Reading a nanobody interface on a RelE/ParE family toxin

A phenylalanine projects from a strand of the target, a bacterial RelE/ParE family toxin of a type II toxin-antitoxin system, near a helix bearing both greasy and positively charged side chains. Our binder is a nanobody directed at this patch. Every structure and binding effect described here is calculated, and none is measured.

Target sequence: MVDRPLPAVFFRTEAGREPVREWLQGLPKHERRIIGIDVMTVQYRWPLGMPLVRNLGSALWEICSTLPNRIARTLFFVHEGEIVLLHGFIKKTRKTPTEDRALALQRKNAYLKTS

Starting nanobody: QVQLQESGGGLVQAGGSLRLSCAASGRTSDIYTMGWFRQAPGKEREFVAAVNLSKGIPYYADSVKGRFTISRDNAKNTVFLQMNSLKPEDTAVYYCAGSGLSELITRPRYWDYWGKGTQVTVSS

The predicted pose of the binder on its target:
């Protein structure tokens, strides 16, 4: 039986970069904390849905974090008891941009081929 | 730049208690979260508990929830793990760890700072 919280892992590019980790490191400390707490909620309570988590199809999911002046989105999938963090961005609109969803899907498929 | 030092390990009978301490020194402003992992012989290092250093919010693995309590003393950059109702399956080396990233509970490889570990042995 998998013990909770489910571990979080970062997608790693072919060049060895971890985009979500780097994105978090570039945010102000108070925003990182809010996003981290939201990811932690998913780690403890997976599976869950709206309002915190939205199903994007193709086994992709989105965590919506309300920051003081903007919205952050963290795209992930669940694989072998782990929360795999694929892509993070600051959203200026209510809809997830097609480009961000496509990037996360590409990263999910790449992760599955190398894991 | 950050050093973590555990203390408080030892041998205890099942049902007993131990209190672990971890003192952080050096550039401690880089740490968002401190916590504990443990590793039993032949097993992977696993998450036990963590605490947010700014707000003191605790997080626990299901296997220890209700039995272990994590707390902190930010004036000294020290975290504590009170371990009650110990079971033989709690036997492990306990490692203090620190993360400069956020409050996420990630695999051990993503945590930035590690102590050398302290042995906890729970006899039946």
């Amino acid at each position: 039986m998998v013990d909770r919280p489910l571990p979080a892992v970062f997608f790693r590019t072919e060049a060895g970069r971890e985009p979500v980790r780097e994105w978090l490191q570039g945010l102000p400390k108070h925003e990182r904390r809010i996003i981290g707490i939201d990811v932690m909620t998913v780690q403890y309570r997976w599976p869950l849905g709206m309002p915190l988590v939205r199903n994007l199809g193709s086994a992709l999911w989105e965590i919506c974090s309300t920051l003081p002046n903007r919205i952050a989105r963290t795209l992930f999938f669940v694989h072998e008891g782990e929360i795999v963090l694929l892509h993070g961005f600051i959203k200026k609109t209510r809809k997830t941009p097609t480009e961000d969803r496509a990037l996360a899907l590409q990263r999910k498929n790449a992760y599955l081929k190398t894991s | 730049q950050v050093q973590l030092q555990e203390s408080g390990g030892g041998l205890v009978q099942a049902g007993g208690s131990l209190r672990l301490s971890c003192a952080a020194s050096g550039r401690t402003s880089d740490i968002y979260t401190m916590g504990w992992f443990r590793q039993a012989p032949g097993k992977e290092r696993e998450f036990v508990a963590a605490v947010n250093l700014s707000k003191g919010i605790p997080y626990y693995a299901d296997s220890v929830k209700g039995r272990f309590t994590i707390s902190r003393d930010n004036a000294k950059n020290t975290v504590f793990l009170q371990m009650n109702s110990l079971k033989p399956e709690d036997t492990a080396v306990y490692y203090c760890a620190g993360s400069g990233l956020s409050e996420l509970i990630t695999r051990p490889r993503y945590w930035d700072y590690w102590g050398k570990g302290t042995q906890v042995t729970v006899s039946s």

Numbering runs sequentially along each chain, without an antibody scheme. At the start, the binder's CDR3 lies along the target strand from Ala8 to Phe10 and reaches the helix at Gly36, Val39 and Met40. CDR1 meets target Lys29 and Arg32, while CDR2 touches Arg33, Met40 and Tyr44. Each step makes one or more swaps in the parent sequence, meaning the best binder so far.

Q: How would you classify the predicted effect of L101F, T106G and Y110D on affinity: enhancing, neutral or detrimental?

A: Strongly detrimental. In the parent, these CDR3 residues all touch target Phe10, and Tyr110 also hydrogen-bonds to its backbone. The variant has no reliable docking arrangement. Removing a ring and loosening the loop with glycine may both hurt, but the swaps cannot be separated.

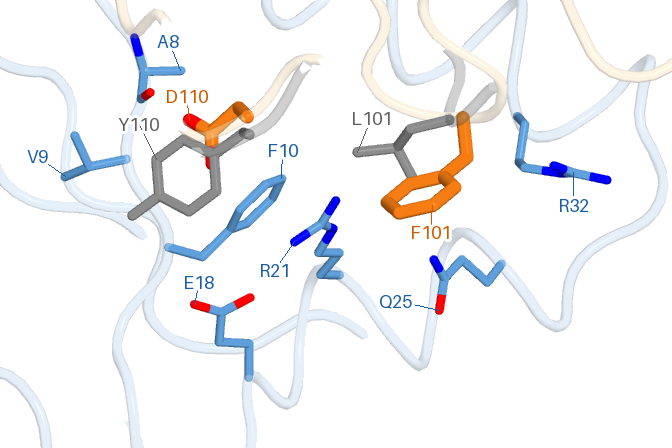
L101F and Y110D are overlaid on the earlier pose near target Val9, Phe10 and Arg21, with old side chains gray, new ones orange and target residues blue. These views use one predicted model apiece and draw its polar contacts as dashes; the description keeps to bonds found in a majority of the models.

Q: Does the E103Y variant gain or lose predicted affinity?

A: It gains. Binder Glu103 rests against target Arg33, whereas tyrosine settles among Ala8, Phe10, Gly36, Val39 and Met40. This largely nonpolar surface probably suits an aromatic ring. The whole pose shifts, bringing binder Ile57 onto target Tyr44 and Leu104 onto target Pro5. E103Y joins the parent sequence.

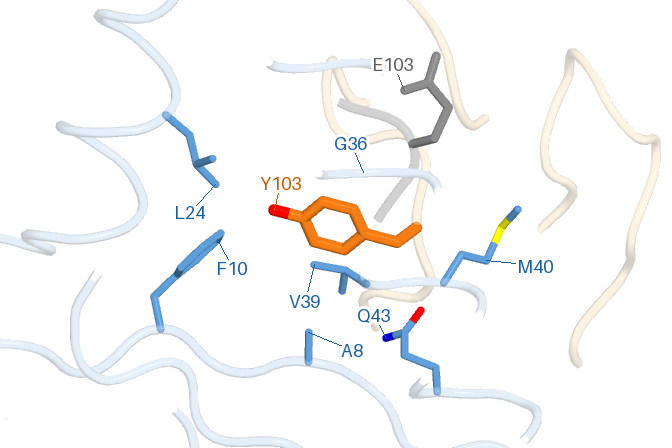
E103Y is shown with target Ala8, Phe10, Gly36, Val39 and Met40.

Q: What is the computed verdict on N52F, Y59G and Y110M?

A: Highly detrimental. In the parent, Asn52 grazes target Met40, Tyr59 leans on target Pro5, and Tyr110 covers target Val9 and Phe10. No dependable complex emerges for the variant, perhaps because both tyrosine rings disappear together.

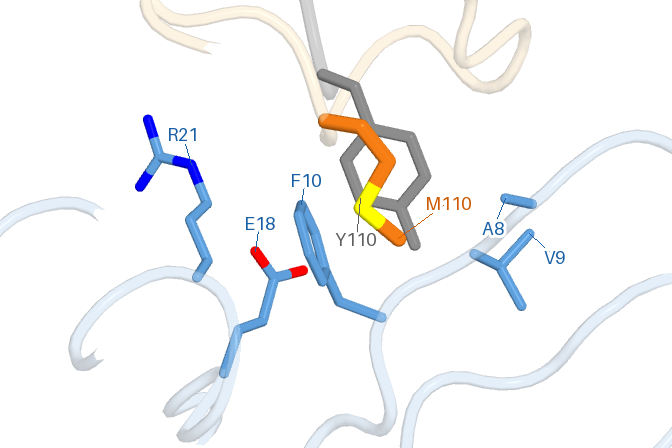
Y110M is shown with target Val9, Phe10 and Arg21.

Q: Is Y103E with R109I predicted to be enhancing, neutral or detrimental?

A: About neutral, so the parent stays. Glu103 retains only target Gly36 and Val39 from the tyrosine's pocket. Ile109 gives up a salt bridge to target Glu18, but escapes the like charge of Arg12 and makes a backbone hydrogen bond with Arg21. These changes may offset one another.

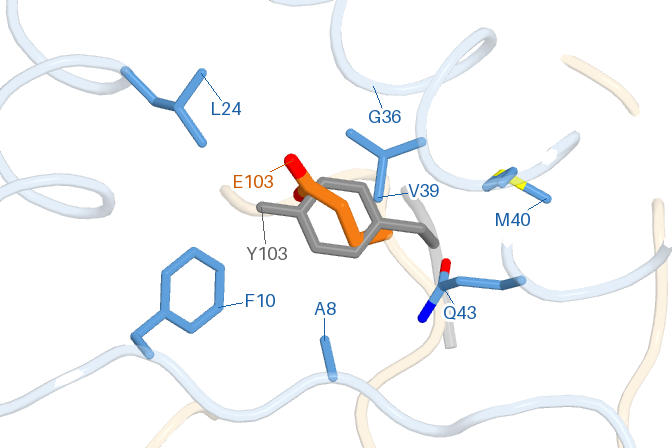
Y103E is shown with target Phe10, Gly36, Val39 and Met40.

Q: Is affinity expected to rise or fall with L101F and S102E?

A: It falls sharply. Phe101 keeps target Phe10 and adds Leu24. Where binder Ser102 skims target Gly36 and Met40, glutamate touches Ile37 and forms a salt bridge with Arg33. These apparently useful contacts do not explain the loss.

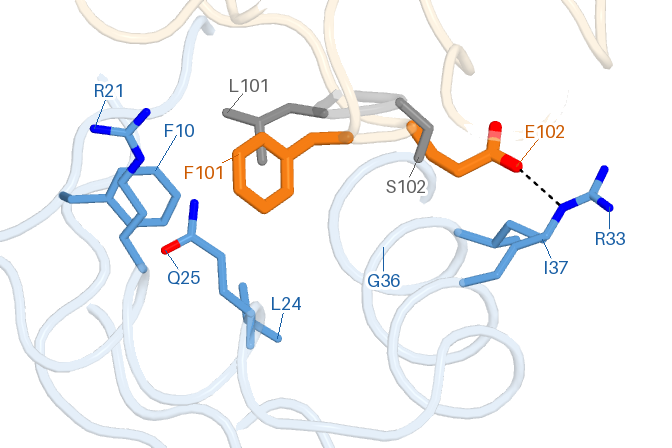
S102E and L101F are shown with target Phe10, Leu24, Arg33 and Ile37.

Q: What verdict does the prediction give on Y32R and L104I?

A: Very detrimental. Binder Tyr32 hydrogen-bonds to target Lys29, while its replacement puts a positive charge near target Arg33. Ile104 preserves the backbone bonds to target Ala8 and Gln43 but loses leucine's contact with Pro5 and Pro7. Repulsion and poorer fit could both contribute.

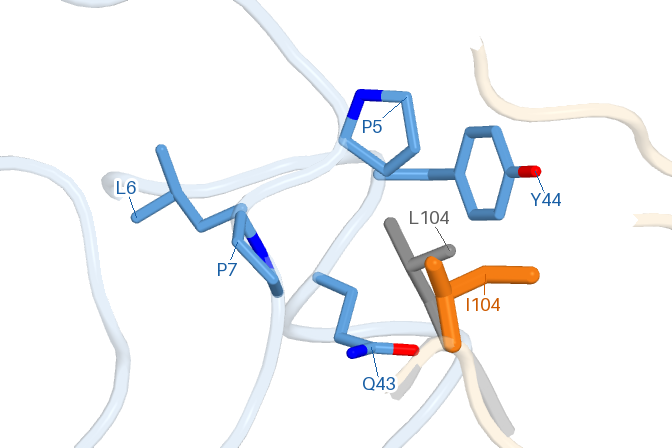
L104I is shown with target Pro5, Pro7 and Gln43.

Q: How does T106Y classify in predicted affinity?

A: Strongly detrimental. Old and new side chains both touch target Pro7, but binder Leu104 leaves target Pro5 and Pro7, and Tyr103 moves from target Ala8 toward Leu24 and Leu85. The added bulk seems to displace neighbours in CDR3.

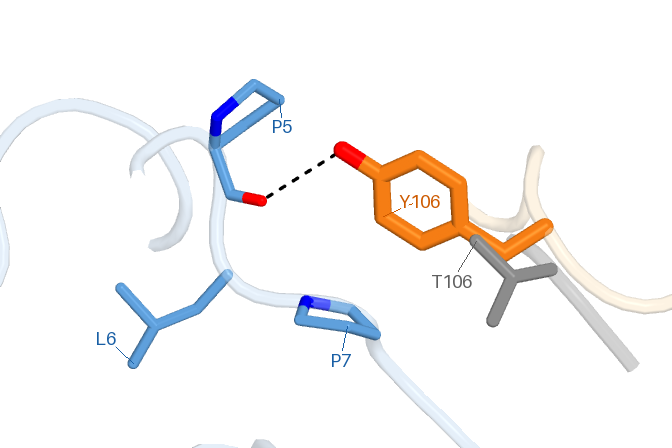
T106Y is shown with target Pro5, Leu6 and Pro7.

Q: Do Y32L, Y103R and R107K together gain or lose modelled affinity?

A: They lose a great deal. In the parent, Tyr32 bonds to target Lys29, Tyr103 fills the nonpolar pocket, and Arg107 pairs with target Glu82. The variant cannot be placed with confidence, and this step alone cannot say which swap is responsible.

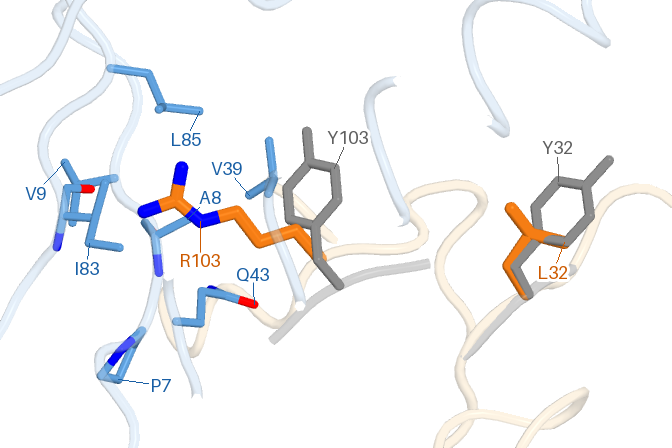
Y103R and Y32L are overlaid on the earlier pose, with target Ala8, Val39 and Gln43 drawn.

Q: And the computed verdict on Y103R alone?

A: Severely detrimental. Replacing the ring that lies among target Phe10, Val39 and Met40 is enough to leave the docking uncertain. A long, positively charged side chain is probably ill suited to a greasy pocket beside an already basic helix.

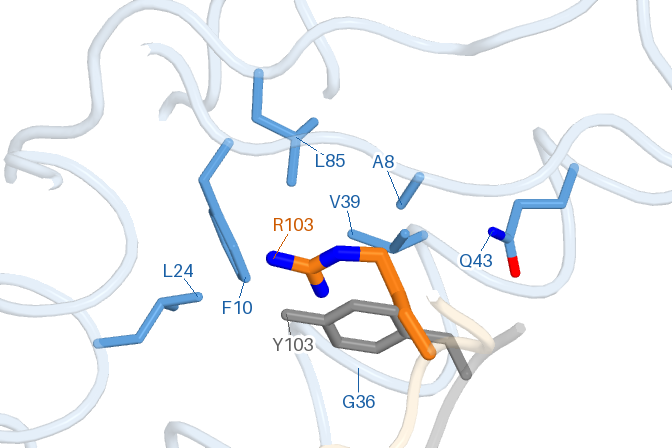
Y103R is overlaid on the earlier pose near target Phe10, Gly36 and Val39.

Q: Would you class T106M as enhancing, neutral or detrimental in the prediction?

A: Detrimental, by a wide margin. Methionine still touches target Pro7, but binder Tyr110 leaves target Val9 and Asp112 loses its salt bridge to target Arg21, while some contacts form along the helix. As with tyrosine, a larger residue here appears to unsettle the loop.

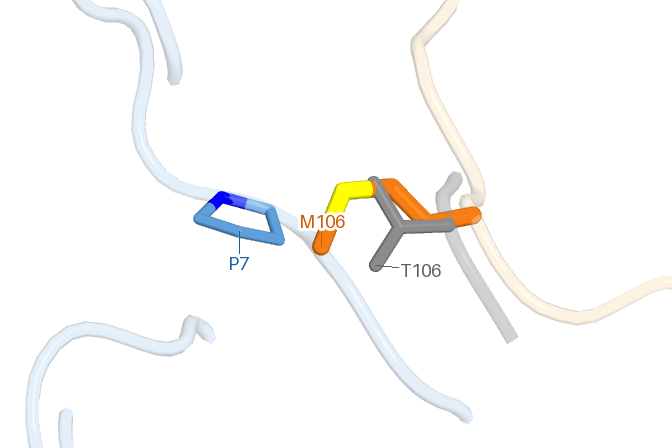
T106M is shown with target Pro7.

Q: Does predicted affinity go up or down with L104K and R109Y?

A: Far down. The parent's Leu104 nestles against target Pro5 and Pro7, and its Arg109 pairs with target Glu18. The variant finds no trustworthy placement. Putting a charge against the prolines is a plausible cause, though the second swap may matter too.

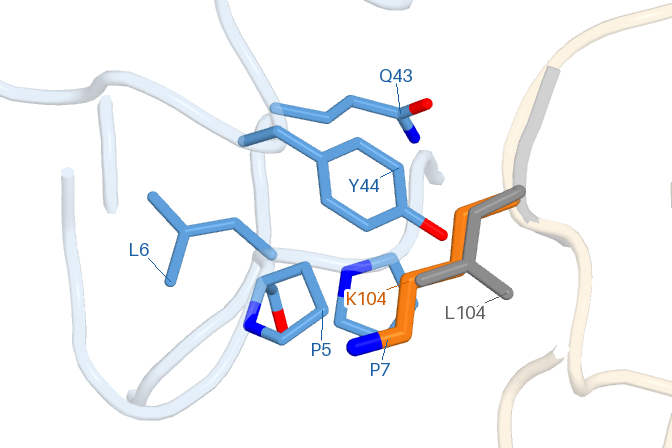
L104K is overlaid on the earlier pose near target Pro5, Pro7 and Gln43.

Q: What is the modelled verdict on L101N and I105V?

A: Beneficial. Asn101 gives up leucine's contact with target Phe10, while the smaller Val105 still touches target Ala8. Elsewhere, binder Tyr32 meets target Arg33 and Tyr110 meets target Arg21, which loses its salt bridge to binder Asp112. The contacts offer no clear reason for the gain. Both swaps enter the parent sequence.

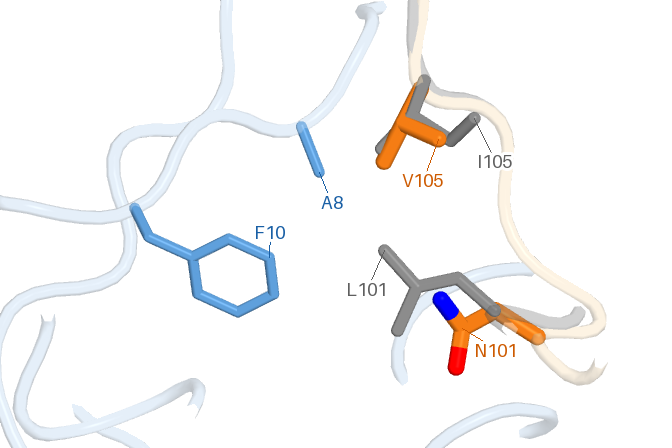
I105V and L101N are shown with target Ala8 and Phe10.

Q: How would you classify the computed effect of D30P, P58D and Y59L?

A: Enhancing. Pro30 drops the aspartate's salt bridges to target Lys29 and Arg33. Asp58 brushes target Pro5, and Leu59 keeps Pro5 and Pro7 while releasing Arg4. Binder Asn52 and Ile57 now lie against target Met40, with Ile57 also reaching Pro5. Better nonpolar packing by CDR2 may explain the gain, though no single swap can claim it. All three are carried forward.

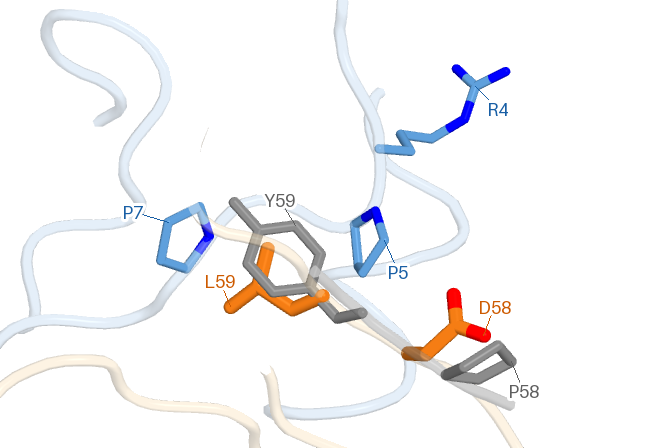
Y59L and P58D are shown with target Arg4, Pro5 and Pro7.

Q: On this parent, does Y103E gain or lose predicted affinity?

A: It loses heavily. Tyrosine touches target Phe10, Gly36, Val39 and Met40, but glutamate holds no lasting contact, and the pose shifts. The same swap was tolerated alongside R109I in an earlier parent, so its cost evidently depends on the surrounding sequence.

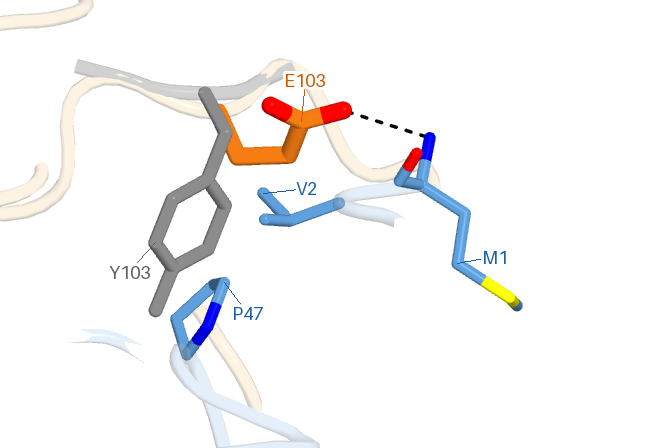
Y103E is shown with the old binder overlaid on the new pose, near target Met1, Val2 and Pro47.

Q: What verdict is predicted for Y32E, L59V and S102W?

A: Strongly detrimental. Glu32 loses the tyrosine's hold on target Arg33 despite its opposite charge, and Val59 keeps target Pro5 but not Pro7. Trp102 adds target Arg33 and Gly36 to serine's Ile37 and Met40. The losses may outweigh this, or the large ring may crowd the helix.

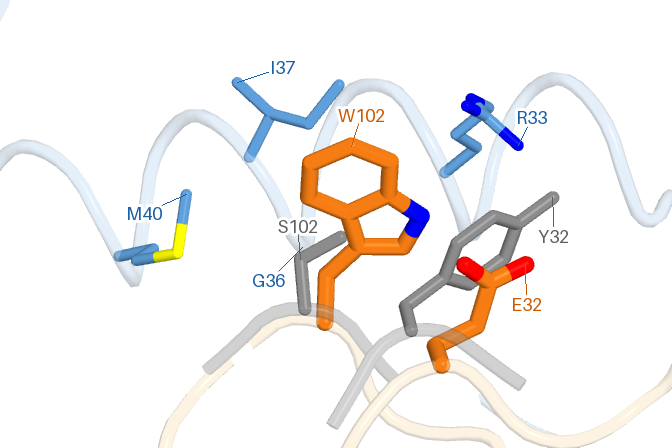
S102W and Y32E are shown with target Arg33, Gly36, Ile37 and Met40.

Q: Are Y32G, S102I and Y110F together expected to be enhancing, neutral or detrimental?

A: Very detrimental. Gly32 abandons target Arg33, while Ile102 spreads further along the helix. Phe110 stays on target Phe10 and gains Val9, but leaves Arg21 and lacks the hydroxyl to bond with Phe10's backbone. The missing tyrosine hydrogen bonds are one possible cause.

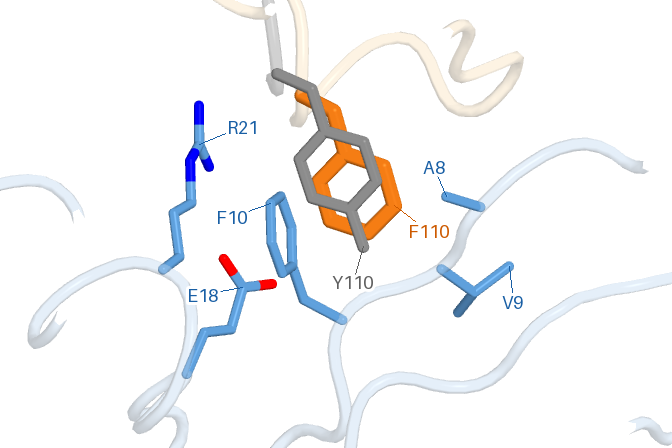
Y110F is shown with target Val9, Phe10 and Arg21.

Q: Does the variant with Y103I and L104N gain or lose computed affinity?

A: It loses greatly. In the parent, Tyr103 occupies the pocket and Leu104 lies on target Pro5. With a smaller side chain at the first and a polar one at the second, no convincing complex is modelled, probably because too much nonpolar contact goes at once.

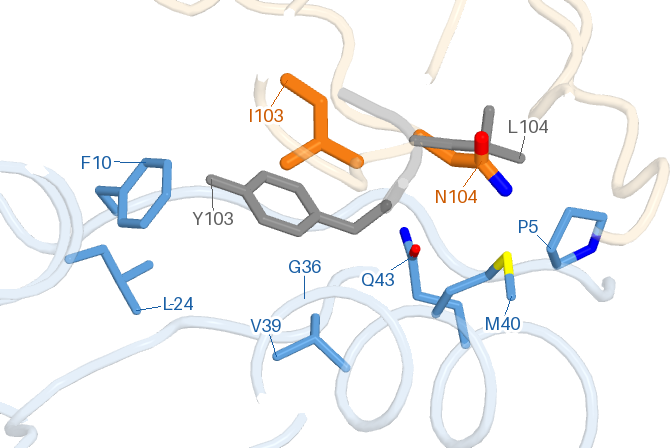
Y103I and L104N are overlaid on the earlier pose near target Pro5, Phe10, Val39 and Met40.

Q: What is the predicted verdict on I57F?

A: Detrimental. Binder Ile57 spans target Pro5, Met40 and Tyr44. Phenylalanine keeps Met40 and Tyr44 but misses Pro5, and binder Lys55 also leaves Met40. A branched aliphatic side chain seems to fit this junction better than a flat ring.

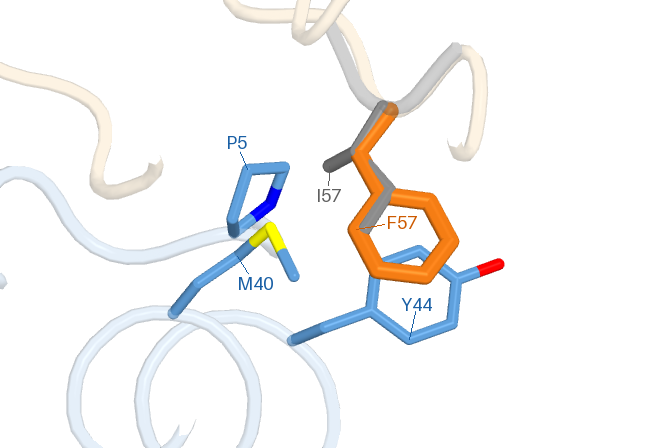
I57F is shown with target Pro5, Met40 and Tyr44.

The best design carries D30P, P58D, Y59L, L101N, E103Y and I105V. It is predicted to bind far better than the starting nanobody, with a confidently modelled interface.

Final nanobody: QVQLQESGGGLVQAGGSLRLSCAASGRTSPIYTMGWFRQAPGKEREFVAAVNLSKGIDLYADSVKGRFTISRDNAKNTVFLQMNSLKPEDTAVYYCAGSGNSYLVTRPRYWDYWGKGTQVTVSS

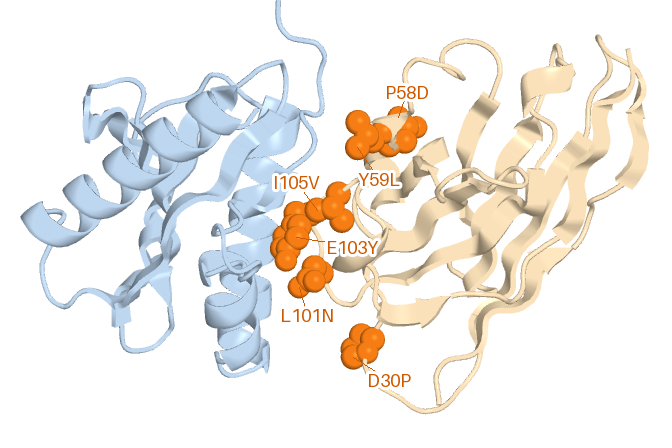
The whole final complex shows the target in pale blue and the binder in pale orange, with side chains that differ from the start as orange spheres.

What does this target want? The predictions favor tyrosine at binder position 103, set among target Phe10, Gly36, Val39 and Met40. Next to it, Leu104 covers target Pro5 and makes backbone hydrogen bonds with Ala8 and Gln43. In CDR2, they favor aliphatic side chains, with Ile57 between target Pro5, Met40 and Tyr44, and Leu59 on the target prolines.

They also favor keeping binder Tyr32 against target Arg33, Tyr110 against target Phe10, and a small Ser102 beside the helix, although these positions were only changed in combination with others. The clearest things to avoid are charge at binder position 103, bulk in place of Thr106 and phenylalanine at 57. An extra contact or salt bridge is no guarantee of better predicted binding.